# Mutating a minibinder against an Acidobacteriota alcohol dehydrogenase

The target was an alcohol dehydrogenase from Acidobacteriota.

Target sequence: MNRSAWVIREHGVIGSPRLESLPLGSLPNGFVRITLKSLSLNHLDLWTTLGLPGIQLPLPVILGSDGSGVIEEICSSESLPFGLTVGSSVMIAPGLSCGSCFDCQSGNDMLCKSYKVMGHLTNGTASTILDVPIHNLLPIPSGWTFEEAAAFPLVFLTAWEMLVEKARLGFGETVLIWGGGSGIGTAAIQLTRMLGAKSIVVVGDDQKAVKCWDLGATHVLNRNRENIAERIKELTHKKGVDVVFEHTGPATWTTSMMACRRGGRIVTCGSTTGTDVALNLRSLFARQIVIQGSYMGKRSNFFKLLACLESGISNPPFRPIIDKVFDFKDYPAAQLYLESGQHFGKVICRVTNSSVIN

Starting minibinder sequence: SDEEENAADAAELREIALQVAALIQRQRAKLAAAEAQGPSKENRIRIGWLRWQIRGSLARFNEVLDLLRGLGVSSEEIREFKKLVGL

Structure prediction before any mutation:
């Protein structure tokens, strides 16, 4: 059978992926076939399009890490998780792992040596039909749309790993969140609120500031109107924050180090302004700061995220924030929009009948 | 005192400014070497990434200079730091 997919055959500029009709072979054992309803964009889509020095991707590759859809066909000797069947609505966990190595069996699948994120090291979700391992299927929470379901997996898993697993953010602690209007920033604000912690959130404009307060931010600062380091000293009575939620890198690194309290921790999952920082070791060891890297998260933590929604511990419930929905055929425009940084939350492509090549 | 805290912060930020300037200088040397190697798909990607890295490091350098200005460091001293990276 054939499917419509957004493909790169070589690296190029943002917006350069092409919509192609591609064959889809027999469904492998341990897999389901999904009719896609929505996908969400991540900055990884932009990096994959542009290319990463020293990294050879398996081109041609279908883009996209997050998606949601309907199970059309099952080929598995095992029962599906969550009681899922043909016709079930699902969202897709983006991380693929071997399932058999020490890290996988220890519950740390994101450390698997064969770990691949969909739409980067293997074919992704930007396809009208795709095959997904049964263990990467998640049920859609009650009342969520396919758009919200597509917006959820990557950023909430990553934020959970950073706040809960790495930082061990405690009740009453304070976290500095850079880029509060980003997909991961909006997830971090809501999870911080759920954990009974306080957030100091940084944004670039007043409209985003209002939206961050509505999500439960304790304090919101506009970096274009305020001295962030001075405001953090004031808000923390010169103590500093317990945790810094980093995904920016060089442009914010000095402020992150200065804002972090003695004995605090900085967790980083990204580097949107560059990957190199000069680290002052005296600042690090004299203040006894912990710096931790974080990449994706344990797939099993989706069960904890879903349980939080079911139990009602998050009140109001955390929810993916949808900024703009493009038609699937307009995926290149969606990439350009994501690159512009004008969004609040997640950028979505929705599959419609007009999205299919014939 | 606030004066003592500001002086300590300024001393740390001056040290960081020198470290960031040294990083920028190293990044620019790598860029120049890559530009001298001639065209290829791999080299085009490397050059793009090095330029992106340098922009990020310059953003940090300017952040550090702004923090120093906020602590009362003179315009003359700020101009001397800018010279380290050709600003």
């Amino acid at each position: 059978m054939n499917r419509s997919a957004w493909v790169i055959r070589e690296h190029g500029v943002i917006g350069s992926p092409r919509l192609e009709s591609l064959p889809l072979g027999s469904l492998p054992n341990g897999f389901v076939r999904i009719t896609l309803k929505s996908l969400s964009l991540n900055h990884l889509d932009l990096w994959t399009t542009l290319g990463l020095p020293g990294i050879q991707l398996p081109l041609p590759v279908i883009l996209g890490s997050d998606g949601s859809g309907v199970i059309e066909e099952i080929c598995s000797s095992e029962s599906l998780p969550f009681g899922l069947t043909v016709g079930s609505s699902v969202m897709i966990a983006p991380g693929l792992s071997c399932g058999s190595c020490f890290d996988c069996q220890s519950g740390n699948d994101m450390l698997c040596k064969s770990y691949k994120v969909m739409g980067h090291l293997t074919n992704g979700t930007a396809s009208t039909i795709l095959d997904v391992p049964i263990h990467n299927l998640l049920p859609i929470p009650s009342g969520w749309t396919f758009e919200e379901a597509a917006a959820f997996p990557l950023v909430f898993l990553t934020a959970w790993e950073m706040l809960v697993e790495k930082a061990r953010l405690g009740f009453g602690e304070t976290v500095l969140i850079w880029g509060g209007g980003s997909g991961i920033g909006t997830a971090a604000i809501q999870l911080t609120r759920m954990l009974g912690a306080k957030s100091i959130v940084v944004v670039g404009d007043d409209q985003k500031a209002v939206k961050c307060w509505d999500l439960g931010a304790t304090h919101v600062l506009n970096r274009n109107r305020e001295n962030i380091a001075e405001r953090i000293k004031e808000l923390t009575h010169k103590k500093g924050v317990d945790v810094v939620f980093e995904h920016t890198g060089p442009a914010t690194w000095t402020t992150s180090m200065m804002a972090c309290r003695r004995g605090g921790r900085i967790v980083t999952c990204g580097s949107t302004t560059g990957t190199d920082v000069a680290l002052n070791l005296r600042s690090l060891f004299a203040r006894q700061i912990v710096i931790q890297g974080s990449y994706m998260g344990k797939r099993s933590n989706f069960f904890k995220l879903l349980a939080c929604l079911e139990s009602g511990i998050s009140n109001p419930p955390f929810r993916p924030i949808i900024d703009k929905v493009f038609d699937f055929k307009d995926y290149p425009a969606a990439q350009l929009y994501l690159e512009s940084g004008q969004h609040f939350g997640k950028v979505i492509c929705r599959v419609t009948n007009s999205s299919v090549i014939n | 005192s606030d004066e003592e805290e500001n002086a300590a912060d300024a001393a740390e930020l001056r040290e960081i400014a020198l470290q960031v300037a040294a990083l920028i200088q190293r990044q620019r040397a790598k860029l120049a070497a890559a530009e001298a190697q001639g065209p290829s798909k791999e080299n085009r990607i490397r050059i793009g990434w090095l330029r992106w890295q340098i922009r990020g490091s310059l953003a940090r350098f300017n952040e550090v200079l702004d923090l120093l200005r906020g602590l009362g460091v003179s315009s003359e001293e700020i101009r001397e730091f800018k010279k380290l990276v050709g600003l």

All structures and binding effects described here were computed, not measured.

1. The first mutant carried R46M, in the binder's second helix, where Arg46 had no lasting contact with the target. It was predicted to bind more strongly than the starting design and became the baseline. Met46 settled against target Pro53, suggesting that a flexible, nonpolar side chain made better use of the proline ring than a charged one.

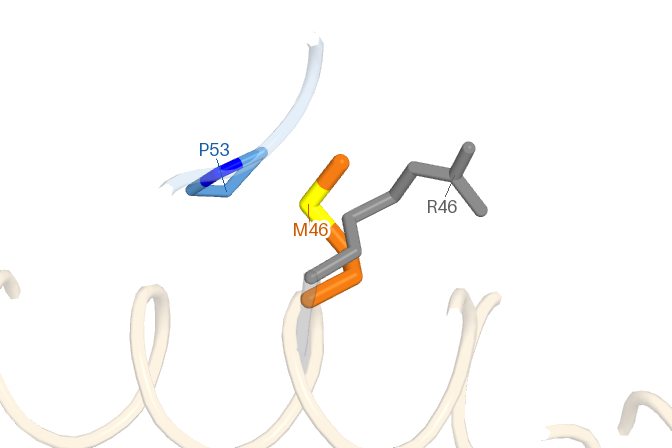
R46M beside target Pro53, with the old side chain in gray, the new one in orange and the target in blue. Here and below, any dashes link polar atoms that lie close in one sampled model; the text counts only contacts that most of the models share.

2. I45W changed the neighboring binder residue, Ile45, which rested against target His11, Leu52 and Pro53. Against the baseline, it lost heavily on predicted binding and was dropped. The mutant could not be placed on the target with confidence. Tryptophan was probably too bulky for the space that isoleucine filled.

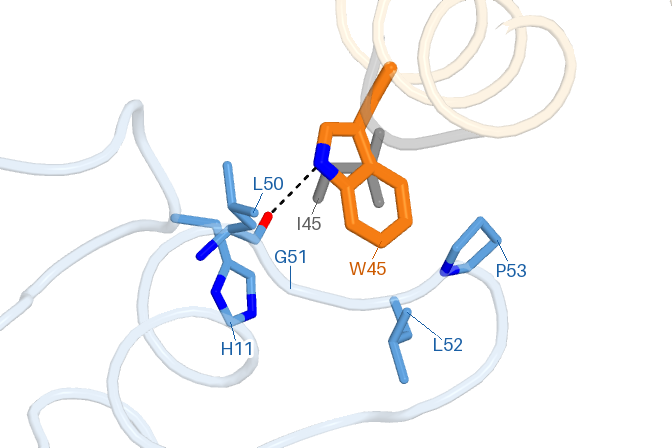
I45W with target His11, Leu50, Gly51, Leu52 and Pro53.

3. L67A shortened Leu67, farther along the binder's second helix, where it touched target Thr254. The modelled interaction suffered badly, so leucine stayed. No reliable bound arrangement emerged, but alanine's lone methyl group plausibly fell short of the surface that leucine had covered.

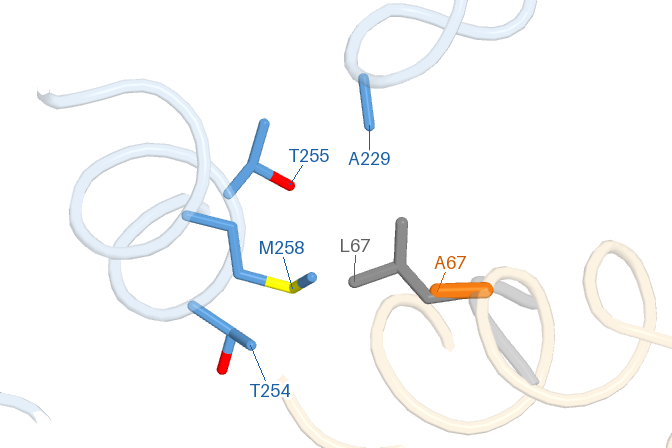
L67A laid onto the earlier design's pose, with target Ala229, Thr254, Thr255 and Met258.

4. E63Q removed the charge from Glu63, a second-helix residue that lay against target Thr252 and hydrogen-bonded to the backbone and side chain of Thr255. The result was a looser predicted binder, and the baseline stood. Gln63 kept the side-chain bond, but its backbone partner became target Ala251, and binder Gln19 lost its bond to target Asn280. Glutamate, which accepts hydrogen bonds through both oxygens, may have matched this site better than an amide.

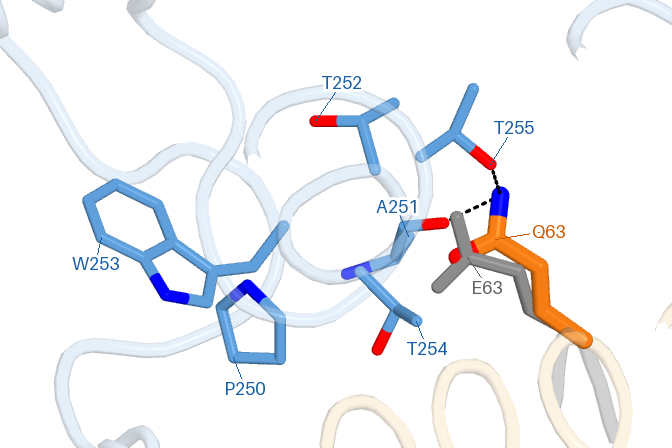
E63Q with the target stretch from Pro250 to Thr255.

5. L23K put a lysine in the binder's first helix, where Leu23 leaned on target Asp276. In the prediction, this mutant seemed to bind less strongly than the baseline, and it was set aside. Lys23 hydrogen-bonded to the aspartate's backbone without forming a salt bridge. Elsewhere, binder Asp9 lost its salt bridge to target Lys233, and binder Glu12 switched from target Ser283 to Asn280. New packing against target Val277 and Met258 apparently did not compensate.

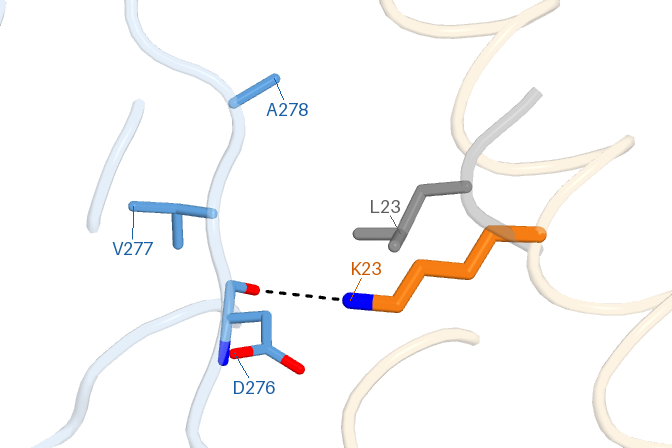
L23K with target Asp276, Val277 and Ala278.

6. R60Q replaced Arg60 in the second helix, which touched target Pro250 and Trp253 and hydrogen-bonded to Thr254. It won on predicted binding and joined R46M in the baseline. Gln60 kept the Pro250 and Thr254 contacts, traded Trp253 for Val277, and bonded to the target's Ala278 backbone, as arginine had in the starting design. Binder Glu63 also gained hydrogen bonds to Thr254. The smaller, neutral residue may have let the helix sit better, outweighing the lost links from binder Asp9 and Gln19 to target Lys233 and Asn280.

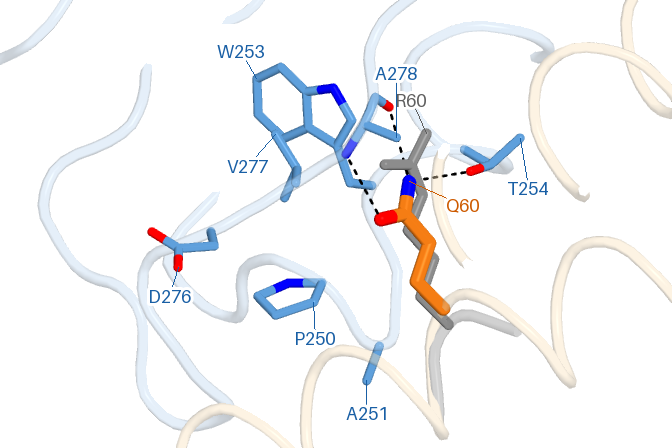
R60Q with target Pro250, Ala251, Trp253, Thr254, Asp276, Val277 and Ala278.

7. Q19L swapped a polar residue for a nonpolar one in the first helix, where Gln19 now only grazed target Ala278, Leu279 and Asn280. The computed interaction was essentially unaffected, and the mutation was not kept. Leu19 brushed Ala278 and Leu279, probably too lightly for its chemistry to matter.

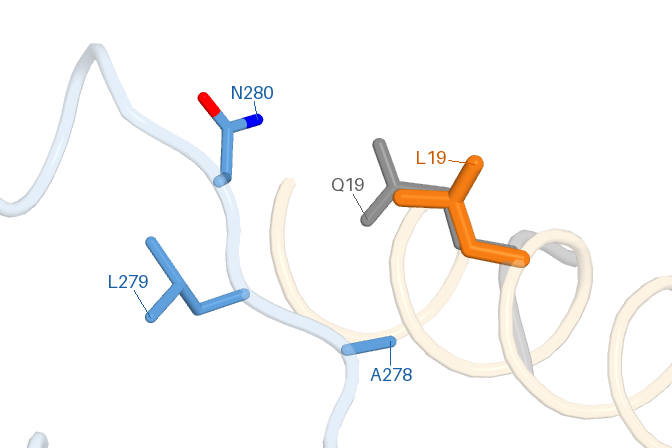
Q19L with target Ala278, Leu279 and Asn280.

8. M46I altered the binder methionine that lay against target Pro53. The resulting binder was predicted to be about as tight as the baseline, which retained Met46. Ile46 made only glancing contact with the proline. Close packing there may therefore not have been the whole benefit of R46M, and removing arginine could also have helped.

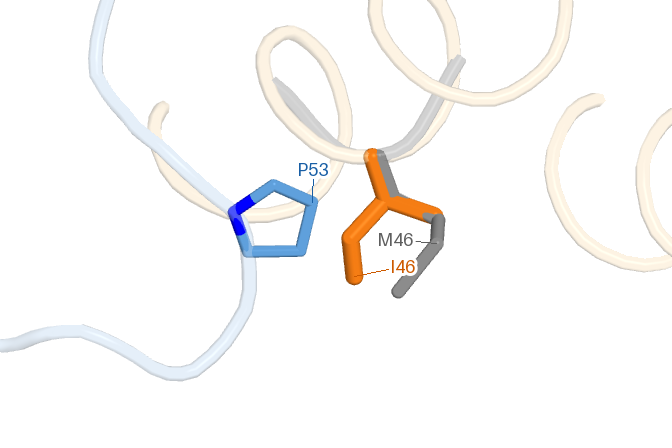
M46I beside target Pro53.

9. W49Y exchanged aromatic residues in the second helix, where Trp49 also rested on target Pro53. The mutant appeared to bind about as strongly as the baseline in the prediction, and Trp49 stayed. Tyr49 contacted both Leu52 and Pro53, so a smaller aromatic ring seemed able to cover this target loop.

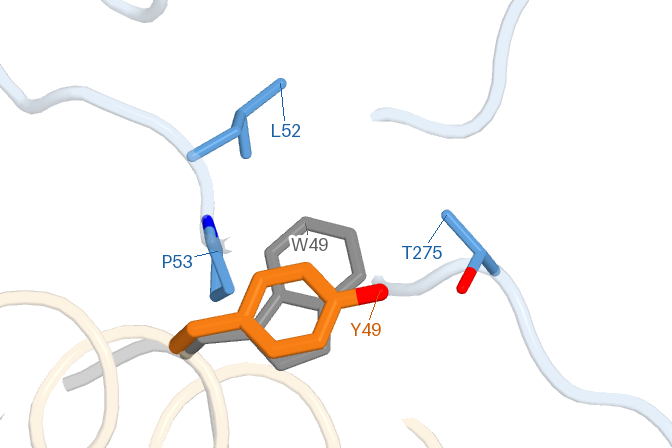
W49Y with target Leu52, Pro53 and Thr275.

10. K41E+G48R changed two second-helix positions. Lys41 formed a salt bridge with target Glu10, while Gly48 had no consistent partner. The pair beat the baseline on predicted binding, and both mutations were carried forward. Arg48 lay against target Leu50 and hydrogen-bonded to the backbones of Leu50 and Gly51. Glu41 bonded to the target's His11 backbone but sat near the like charge of Glu10. Arginine's grip on the loop may have outweighed that repulsion, though neither mutation was tested alone.

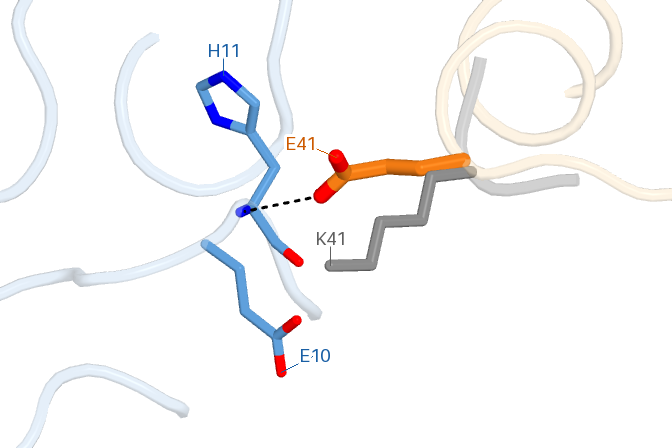
K41E with target Glu10 and His11.

11. Q19L+P39D combined a mutation at binder Gln19, still skimming target Ala278, Leu279 and Asn280, with one at Pro39, a binder loop residue with no stable target contact. The predicted interaction hardly changed, and neither was adopted. Leu19 remained at the fringe and Asp39 found no steady partner, which likely explained the tie.

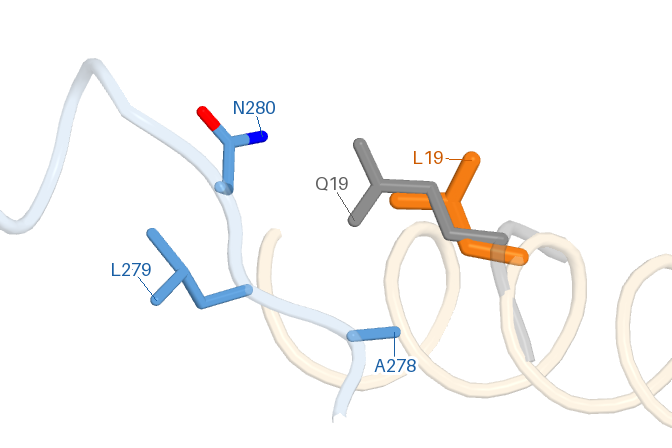
Q19L, from Q19L+P39D, with target Ala278, Leu279 and Asn280.

12. W52F+S75D involved Trp52 in the second helix, which lay across target Trp47 and the loop from Thr272 to Thr275, and Ser75 in the third, which did not steadily engage the target. This gave a binder computed to be about as tight as the baseline, which was left unchanged. Phe52 kept all those contacts except Thr275, and Asp75 gained none. Phenylalanine probably supplied most of the useful aromatic surface, although the mutations could have offset each other.

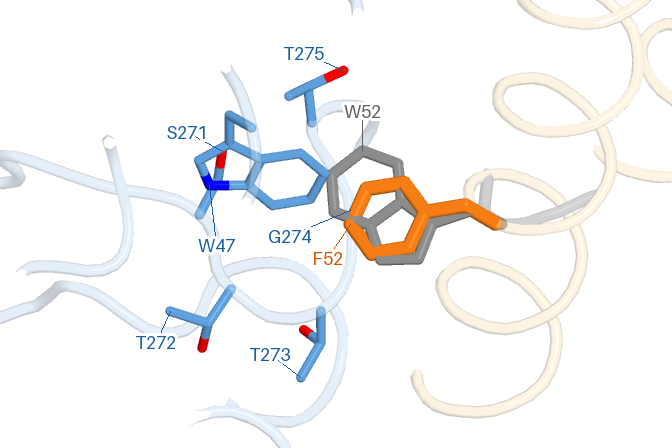
W52F with target Trp47 and the loop from Ser271 to Thr275.

13. V20M+W49L changed Val20 in the first helix, which just reached target Ala278, and Trp49, which by now covered target Leu52, Pro53 and Thr275. The mutant was predicted to bind far less strongly than the baseline and was discarded. Met20 pressed against Ala278, but Leu49 held only Pro53. Binder Leu23 also lost its contact with target Asp276, and binder Gln53 its bond to the Thr275 backbone. Since tyrosine had been tolerated at position 49, losing the aromatic ring was a plausible cause, but the longer Met20 might equally have displaced its neighbors.

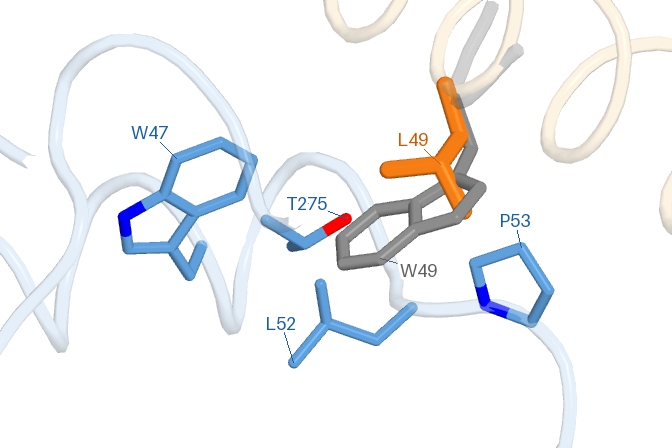
W49L with target Trp47, Leu52, Pro53 and Thr275.

14. Q19L was tried alone on the current baseline, where binder Gln19 lightly touched target Ala278, Leu279 and Asn280. It roughly tied on predicted binding and was not retained. Leu19 grazed the same residues, again suggesting a peripheral position. Binder Arg48 lost its bond to the target's Leu50 backbone at no evident cost.

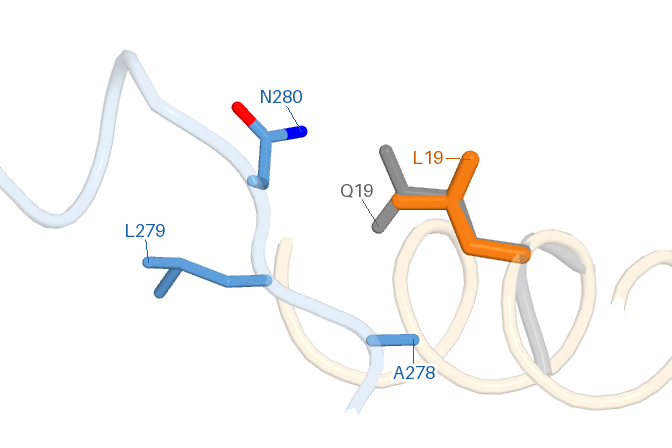
Q19L beside target Ala278, Leu279 and Asn280.

The best design carried K41E+R46M+G48R+R60Q. It was predicted to bind far better than the starting design, with a confidently modelled interface.

Final sequence: SDEEENAADAAELREIALQVAALIQRQRAKLAAAEAQGPSEENRIMIRWLRWQIRGSLAQFNEVLDLLRGLGVSSEEIREFKKLVGL

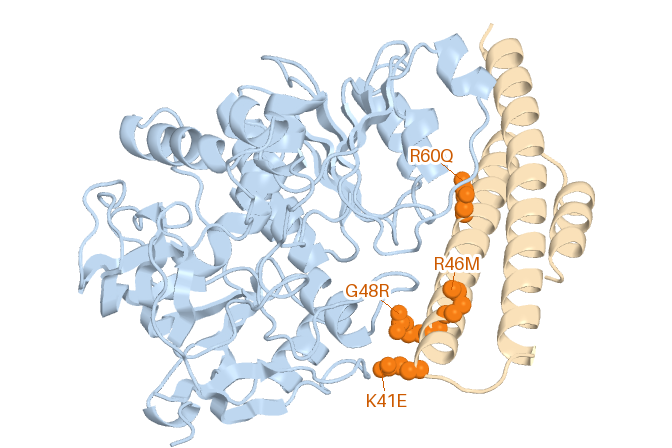
The final complex, with the target in pale blue, the binder in pale orange and the side chains of K41E+R46M+G48R+R60Q as orange spheres.

The predictions favored an interface carried mainly by the binder's second helix. Against the target loop from Leu50 to Pro53, they preferred isoleucine at position 45, methionine or isoleucine at 46, and an aromatic residue at 49. Arg48 reached that loop's backbone and was favored in combination with Glu41. Position 52 suited an aromatic ring over target Trp47 and Thr272 to Gly274. Around target Thr254 and Thr255, the preferred binder residues were Gln60 and Glu63 for hydrogen bonding and Leu67 for packing. On the first helix, Leu23 suited target Asp276, while position 19 accepted glutamine or leucine.

The predictions argued most strongly against a bulky tryptophan at 45, a small alanine at 67, and the V20M+W49L pair. They also disfavored neutralizing Glu63 with glutamine and placing lysine at 23, despite the aspartate facing it.